# Recognition of an Asp23/Gls24 family protein by a minibinder

The target was an Asp23/Gls24 family envelope stress response protein from Pseudarthrobacter.

Target sequence: MTEALVPQPGRTQVPAGLAAQLQEAVLAVDGVSATYPARPLRQVMAAVAKEPVPHIDVVPSDDGLRVTARIGVAADNGPDVARSVAGAIRSHLAPQPVQVHVVIVTMAPSGNG

Starting minibinder: MLLARARVRRGGIIRDYELHRIVDGSRTRYLLIERRIDLPLPDIIELPVASEAEAFRLFRQAQ

All structures and effects on binding described here came from computation, and none was measured in an experiment.

## The rim of the interface

The first mutant, Ser26→Gly, altered a binder loop residue that had no lasting contact with the target. It was predicted to be neutral, and the starting design remained the incumbent, the best design so far. Glycine made no contact either, which probably explained the indifference.

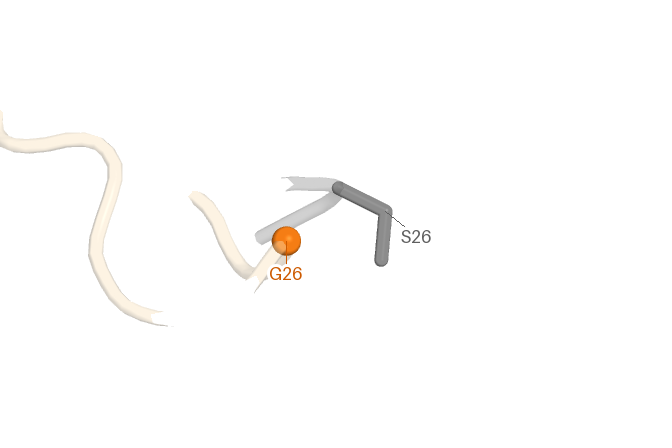
Ser26→Gly, with no target residue near enough to draw; close-ups show the old side chain in gray, the new in orange and target residues in blue. These views use one predicted model apiece and draw its polar contacts as dashes; a bond that most other predictions lack is treated as absent in the text.

In His20→Arg + Gln61→Ala, the histidine lay clear of the target on the binder's second strand, while the helical glutamine grazed target Asn77. Predicted binding was essentially unchanged, and neither mutation was kept. Neither new residue engaged the target, suggesting that the glancing contact had been worth little.

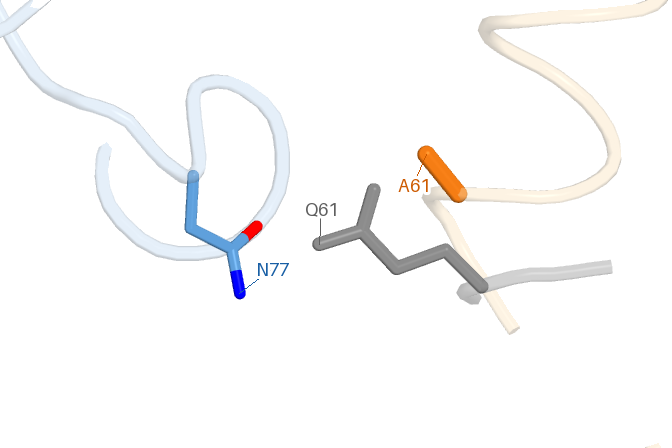
Gln61→Ala beside target Asn77.

Gly12→Asp + Leu39→Gly changed two loop residues, of which only the leucine reached the target, brushing Arg90. This mutant was predicted to bind more weakly and was dropped. Neither replacement made a contact, and binder Leu47 came away from target Pro79. Removing one glycine and adding another may have changed the conformations open to the loops, but the two effects could not be separated.

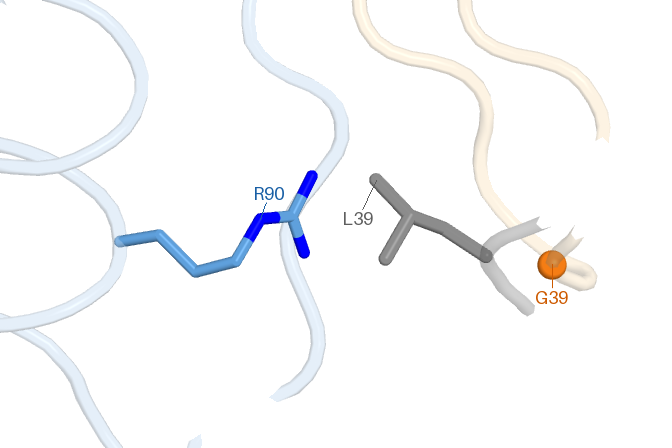
Leu39→Gly beside target Arg90.

Tyr17→Leu + Ser51→Asn replaced a second-strand tyrosine that hydrogen-bonded to target Arg83 and a loop serine with no partner. The pair was predicted to strengthen binding, and the mutant became the incumbent. Although neither new residue touched the target steadily, hydrogen bonds appeared from the binder's Pro42 backbone to target Gln99 and from binder Asp43 to the backbone of target Val100. Binder Gln61 also settled against target Asn77. The benefit may have come indirectly, through a better fit elsewhere.

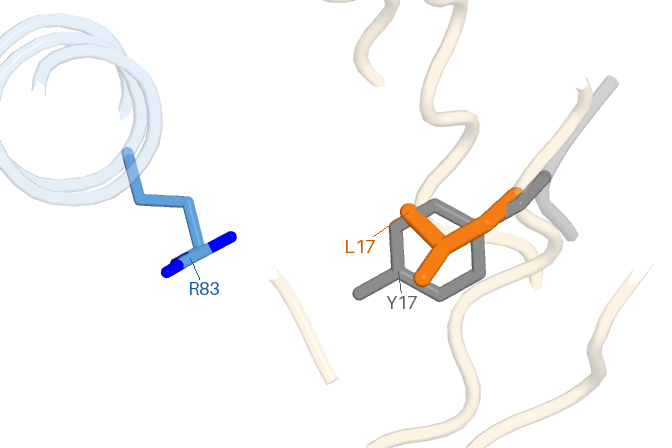
Tyr17→Leu beside target Arg83.

## The paired strand and its approach loop

Asp43→Trp fell on the binder's fourth strand, which paired with a target strand. The aspartate formed a salt bridge with target Arg90, besides its bond to Val100. The mutation was predicted to be deleterious, so Asp43 stayed. Tryptophan lay against target Ala86, Gly87, Arg90 and Val100, but both polar interactions vanished, as did the bond from binder Pro42 to target Gln99. Broader packing apparently could not replace a well-placed carboxylate.

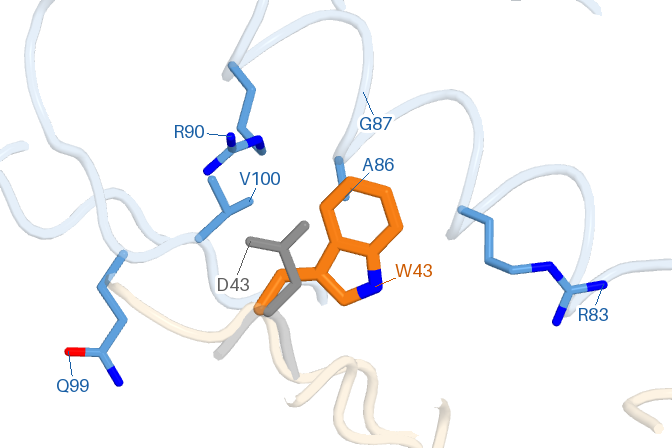
Asp43→Trp among target Arg83, Ala86, Gly87, Arg90, Gln99 and Val100.

Met1→Gly + Leu41→Val changed the first residue, which was outside the interface, and a loop leucine resting on target Val98 and Gln99. The mutant was predicted to bind more tightly, and both mutations were carried forward. Valine retained only the Gln99 contact, and binder Pro42 lost its hydrogen bond to that residue. These contacts did not explain the gain, which could not be assigned to either mutation.

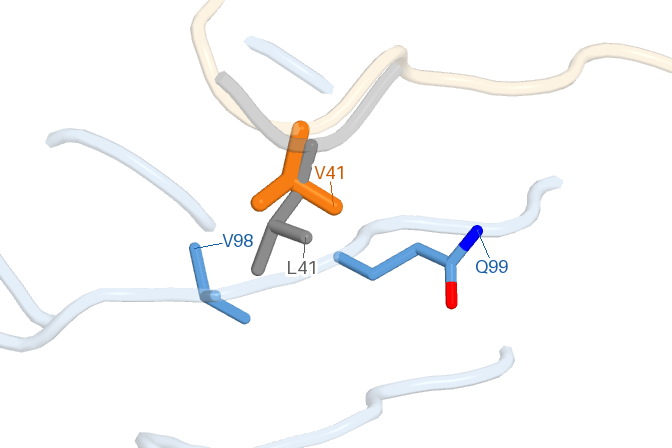
Leu41→Val beside target Val98 and Gln99.

Glu34→Asp + Glu46→Pro involved two glutamates. Glu34, on the third strand, formed a salt bridge with target Arg83. Glu46, on the fourth, lay against target His101 and Val103, hydrogen-bonded to the histidine, and paired its backbone with Val102 and Ile104. By the model, this mutant was far less likely to bind, and it was rejected. The binder shifted: Asp34 scarcely reached Arg83, Pro46 kept only Val103, and binder Ile45 and Leu47 lost packing. Proline lacks the amide hydrogen needed for strand pairing and aspartate has a shorter reach, so both may have contributed.

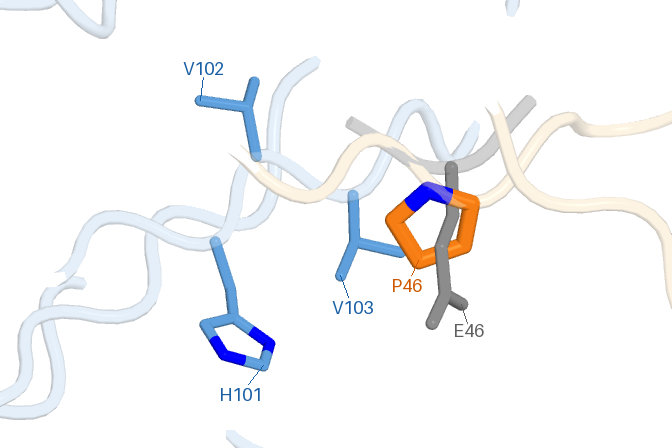
Glu46→Pro opposite target His101, Val102 and Val103.

In Ile44→Asn + Leu58→Ala, the isoleucine rested on target His101 and shared backbone hydrogen bonds with Val100 and Val102, while the helical leucine met target Met107. The combination was predicted to weaken binding greatly and was discarded. Asn44 preserved the isoleucine's contacts, whereas Ala58 fell short of Met107. Lost hydrophobic bulk at either site, or asparagine's poorer fit to a strand, was a plausible cause.

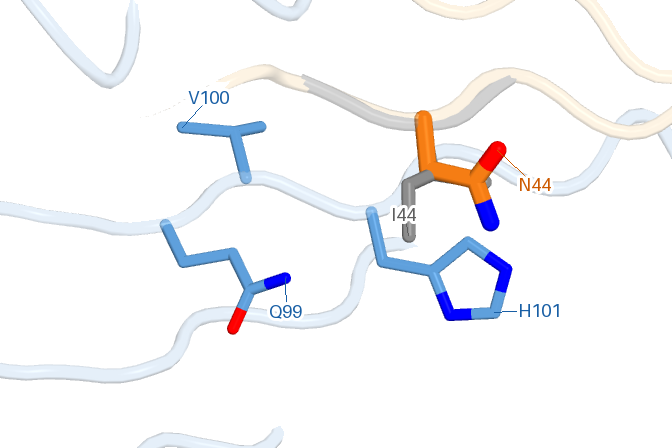
Ile44→Asn opposite target Gln99, Val100 and His101.

## The face of the target helix

Arg36→Tyr + Leu39→Phe replaced a third-strand arginine without a steady partner and the loop leucine that now leaned on target Arg90. The predicted effect was neutral, leaving the incumbent in place. Tyr36 skimmed target Arg83, and Phe39 left Arg90. The fourth strand gained packing with target Ile104 and Met107 but lost contacts with Arg83 and His101, changes that may have cancelled.

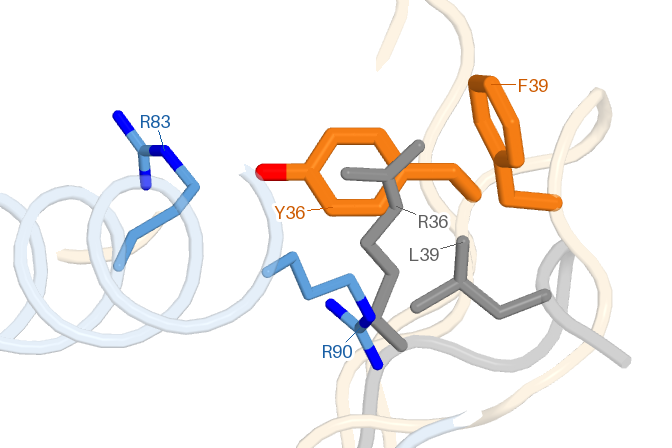
Arg36→Tyr + Leu39→Phe near target Arg83 and Arg90.

Ala62→Leu enlarged a residue of the binder helix that sat against target Pro79. The mutant was predicted to bind much more weakly, and alanine was retained. Leucine still touched Pro79, but binder Glu34, Leu39 and Leu58 lost their packing against target Arg83, Arg90 and Met107, respectively. The larger side chain probably acted as a wedge where the surfaces approached closely.

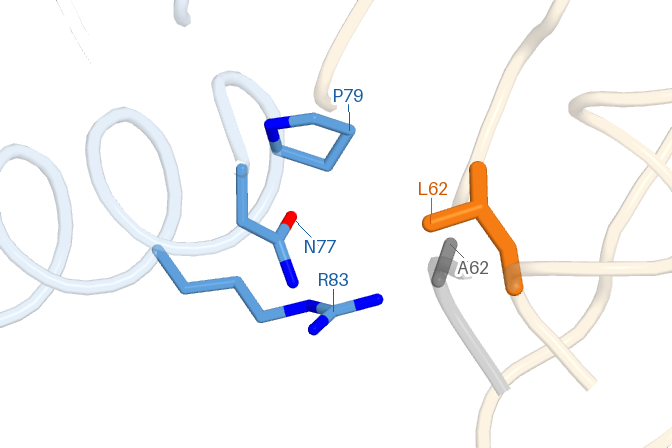
Ala62→Leu among target Asn77, Pro79 and Arg83.

Val41→Leu + Asp43→Asn restored the original loop residue beside target Gln99 and changed the aspartate that touched target Ala86 and Val100 and paired with Arg90. Weaker binding was predicted, and the incumbent stood. Leu41 spread over target Asp63, Pro97, Val98 and Gln99 and made a backbone hydrogen bond to Arg90. Asn43 kept Ala86 but offered Arg90 a hydrogen bond in place of the salt bridge. As with tryptophan, lost charge was a likely cost, although the reversion could also have mattered.

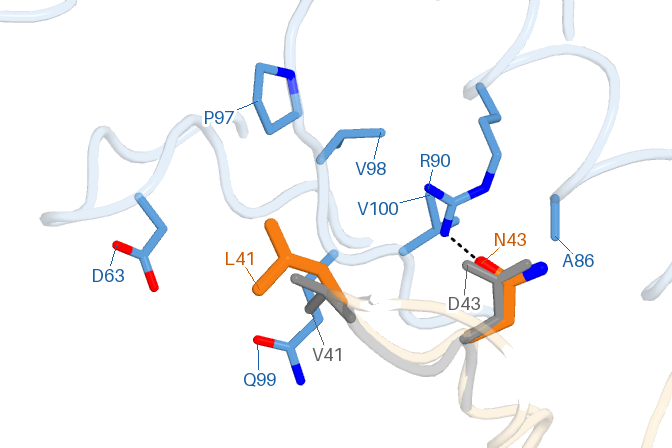
Val41→Leu + Asp43→Asn with target Asp63, Ala86, Arg90 and Pro97 through Val100.

Val41→Pro + Ile45→Pro exchanged the same valine, at target Gln99, and a fourth-strand isoleucine lying on target Ala82 and Arg83. These mutations were predicted to be strongly deleterious and went no further. The binder could not be placed reliably, so no new contacts could be read. Proline in the middle of the pairing strand may have distorted it, with an unknown contribution from Pro41.

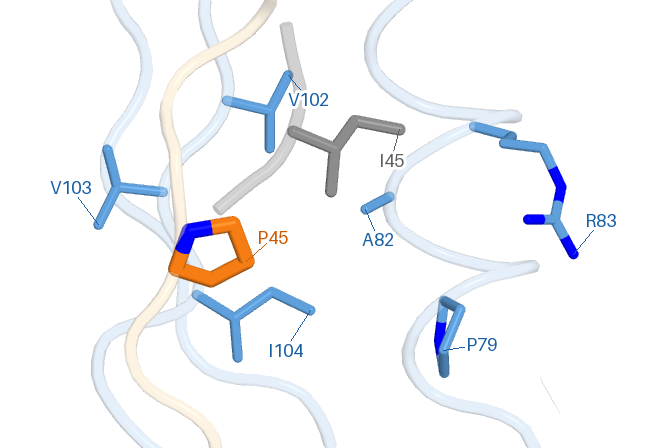
Ile45→Pro, laid onto the earlier design's pose, with target Pro79, Ala82, Arg83 and Val102 through Ile104.

## Around target Arg83 and His101

In Arg15→Tyr + Pro48→Tyr, the second-strand arginine lay against target Arg83 despite their like charges, and the fourth-strand proline just reached target Ile104. The mutant was about as likely to bind as the incumbent, by the model, and was not adopted. Each tyrosine reproduced its predecessor's contact, while binder Leu47 lost target Pro79. Removing the charge repulsion brought no evident net benefit.

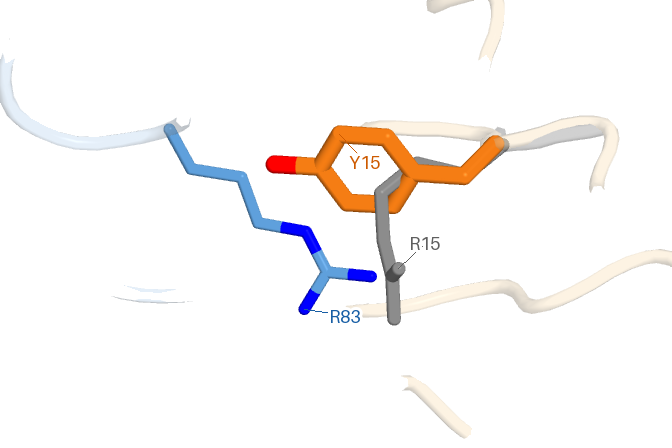
Arg15→Tyr beside target Arg83.

Arg36→Glu + Glu46→Ser changed the non-contacting arginine and the strand-paired glutamate that engaged target His101 and Val103. The model predicted far weaker binding, and the pair was rejected. No dependable arrangement of the complex emerged. Serine can still form backbone hydrogen bonds, so the result hinted at a role for the glutamate side chain, though a new negative charge near binder Glu34 could also have been responsible.

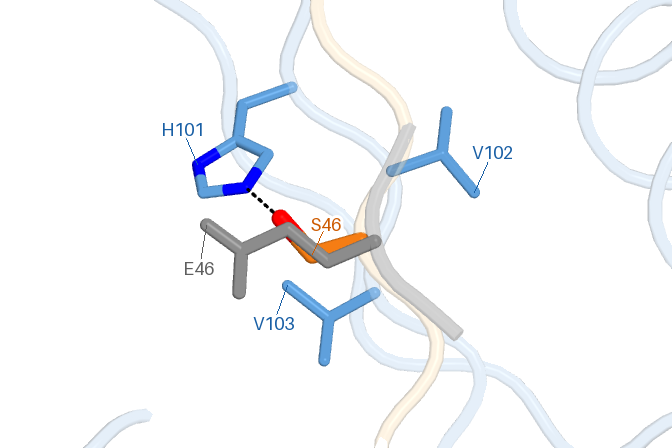
Glu46→Ser with target His101, Val102 and Val103.

Glu34→Arg + Gln61→His altered the salt-bridge partner of target Arg83 and the glutamine that now touched target Asn77 and hydrogen-bonded to the Asp76 backbone. This was predicted to weaken binding sharply, and neither mutation was kept. Arg34 placed a positive charge against Arg83, and His61 made a backbone hydrogen bond to Asn77. Packing rearranged, with gains at target Pro79 and Ile104 and losses at Arg83 and His101. Turning attraction into repulsion was the likeliest cause, though it was not tested alone.

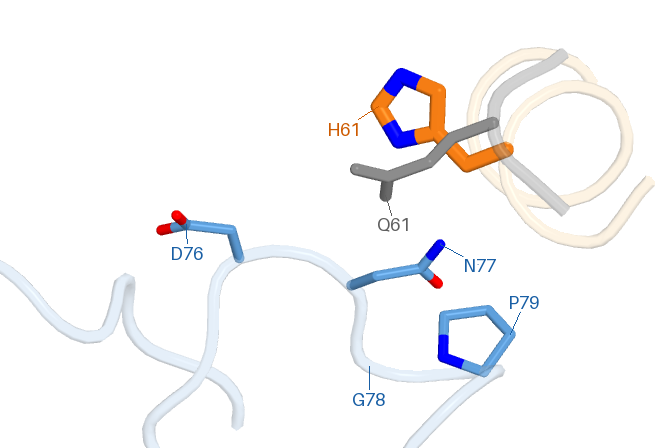
Gln61→His beside target Asp76, Asn77, Gly78 and Pro79.

Arg15→Gln revisited the arginine resting on target Arg83. The mutation was predicted to be deleterious, and Arg15 remained. Glutamine hydrogen-bonded to Arg83 instead of packing against it, binder Arg10 brought its own positive charge close, and binder Leu47 lost target Pro79. Since tyrosine had been tolerated, a broad surface against Arg83 may have mattered more here than charge.

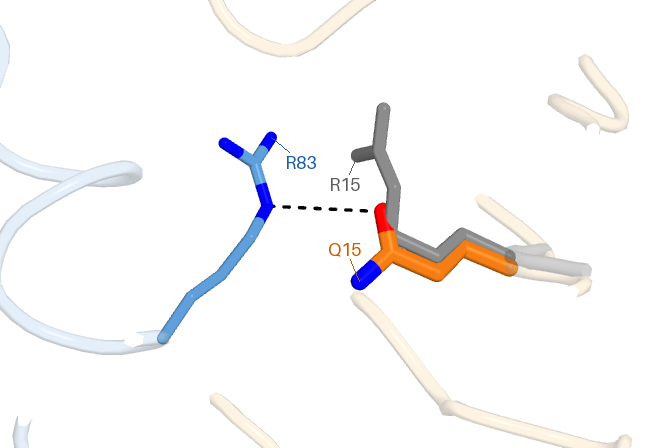
Arg15→Gln beside target Arg83.

## The nonpolar patch at target Pro79 and Ile104

Pro48→Glu introduced a charge where proline grazed target Ile104. It was predicted to be neutral and was not retained. Glutamate made the same marginal contact, suggesting a permissive position, although binder Glu46 and Leu47 lost packing against target His101 and Pro79, respectively.

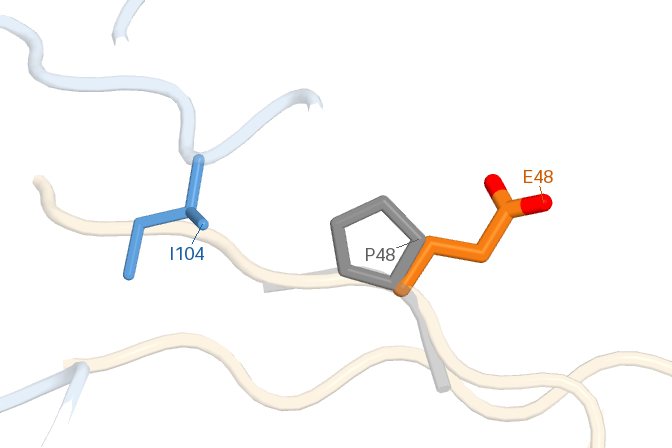
Pro48→Glu beside target Ile104.

Leu47→Ile reshaped the fourth-strand side chain that touched target Pro79, Ile104 and Met107. The mutant was predicted to bind more tightly and became the incumbent. Isoleucine kept Pro79 and Ile104 but gave up Met107, while binder Leu58 gained contact with Pro79. Its β-branched shape may have suited the strand and let the binder helix fit more closely.

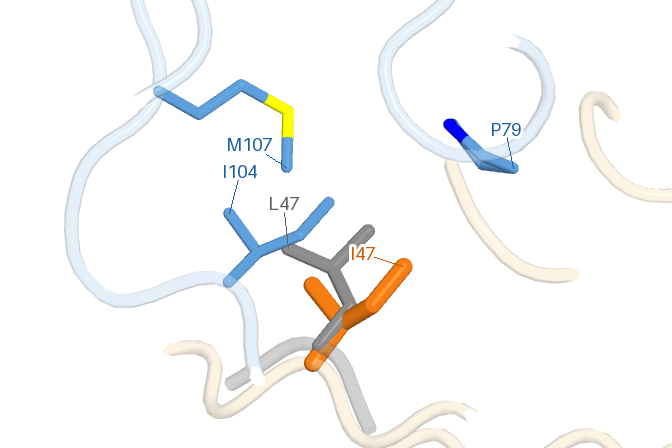
Leu47→Ile among target Pro79, Ile104 and Met107.

## The interface as a whole

The best design carried Met1→Gly + Tyr17→Leu + Leu41→Val + Leu47→Ile + Ser51→Asn. It was predicted to bind far more tightly than the starting design, through a confidently modelled interface.

Final sequence: GLLARARVRRGGIIRDLELHRIVDGSRTRYLLIERRIDLPVPDIIEIPVANEAEAFRLFRQAQ

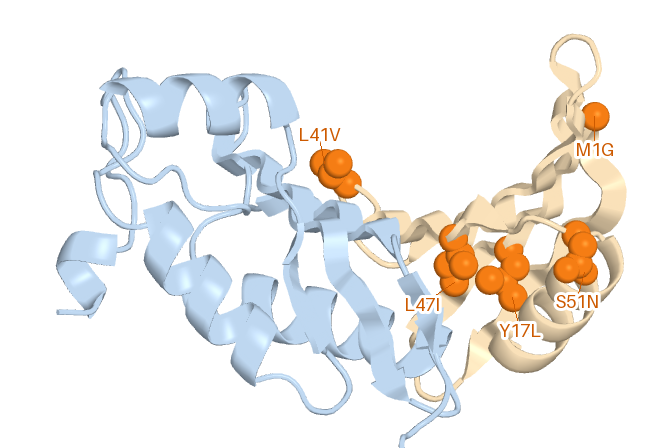
The final complex, with the target pale blue, the binder pale orange and side chains differing from the start as orange spheres.

The predictions favored a binder strand paired through residues 44 and 46 with the backbone of target Val100, Val102 and Ile104. Its preferred side chains were isoleucine at 44 against target His101, at 45 against Ala82 and Arg83, and at 47 against Pro79 and Ile104, with glutamate at 46 reaching His101. Binder carboxylates at 34 and 43 answered target Arg83 and Arg90. On the binder helix, the favored arrangement put hydrophobic Leu58 against target Pro79 and Met107, and small Ala62 against Pro79.

The predictions disfavored bulk at binder position 62, loss of the charge at 43 and glutamine at 15. Less directly, because the evidence came from paired mutations, they argued against proline at 45 or 46, a shortened or positive residue at 34, serine at 46, and loss of hydrophobic bulk at 44 and 58.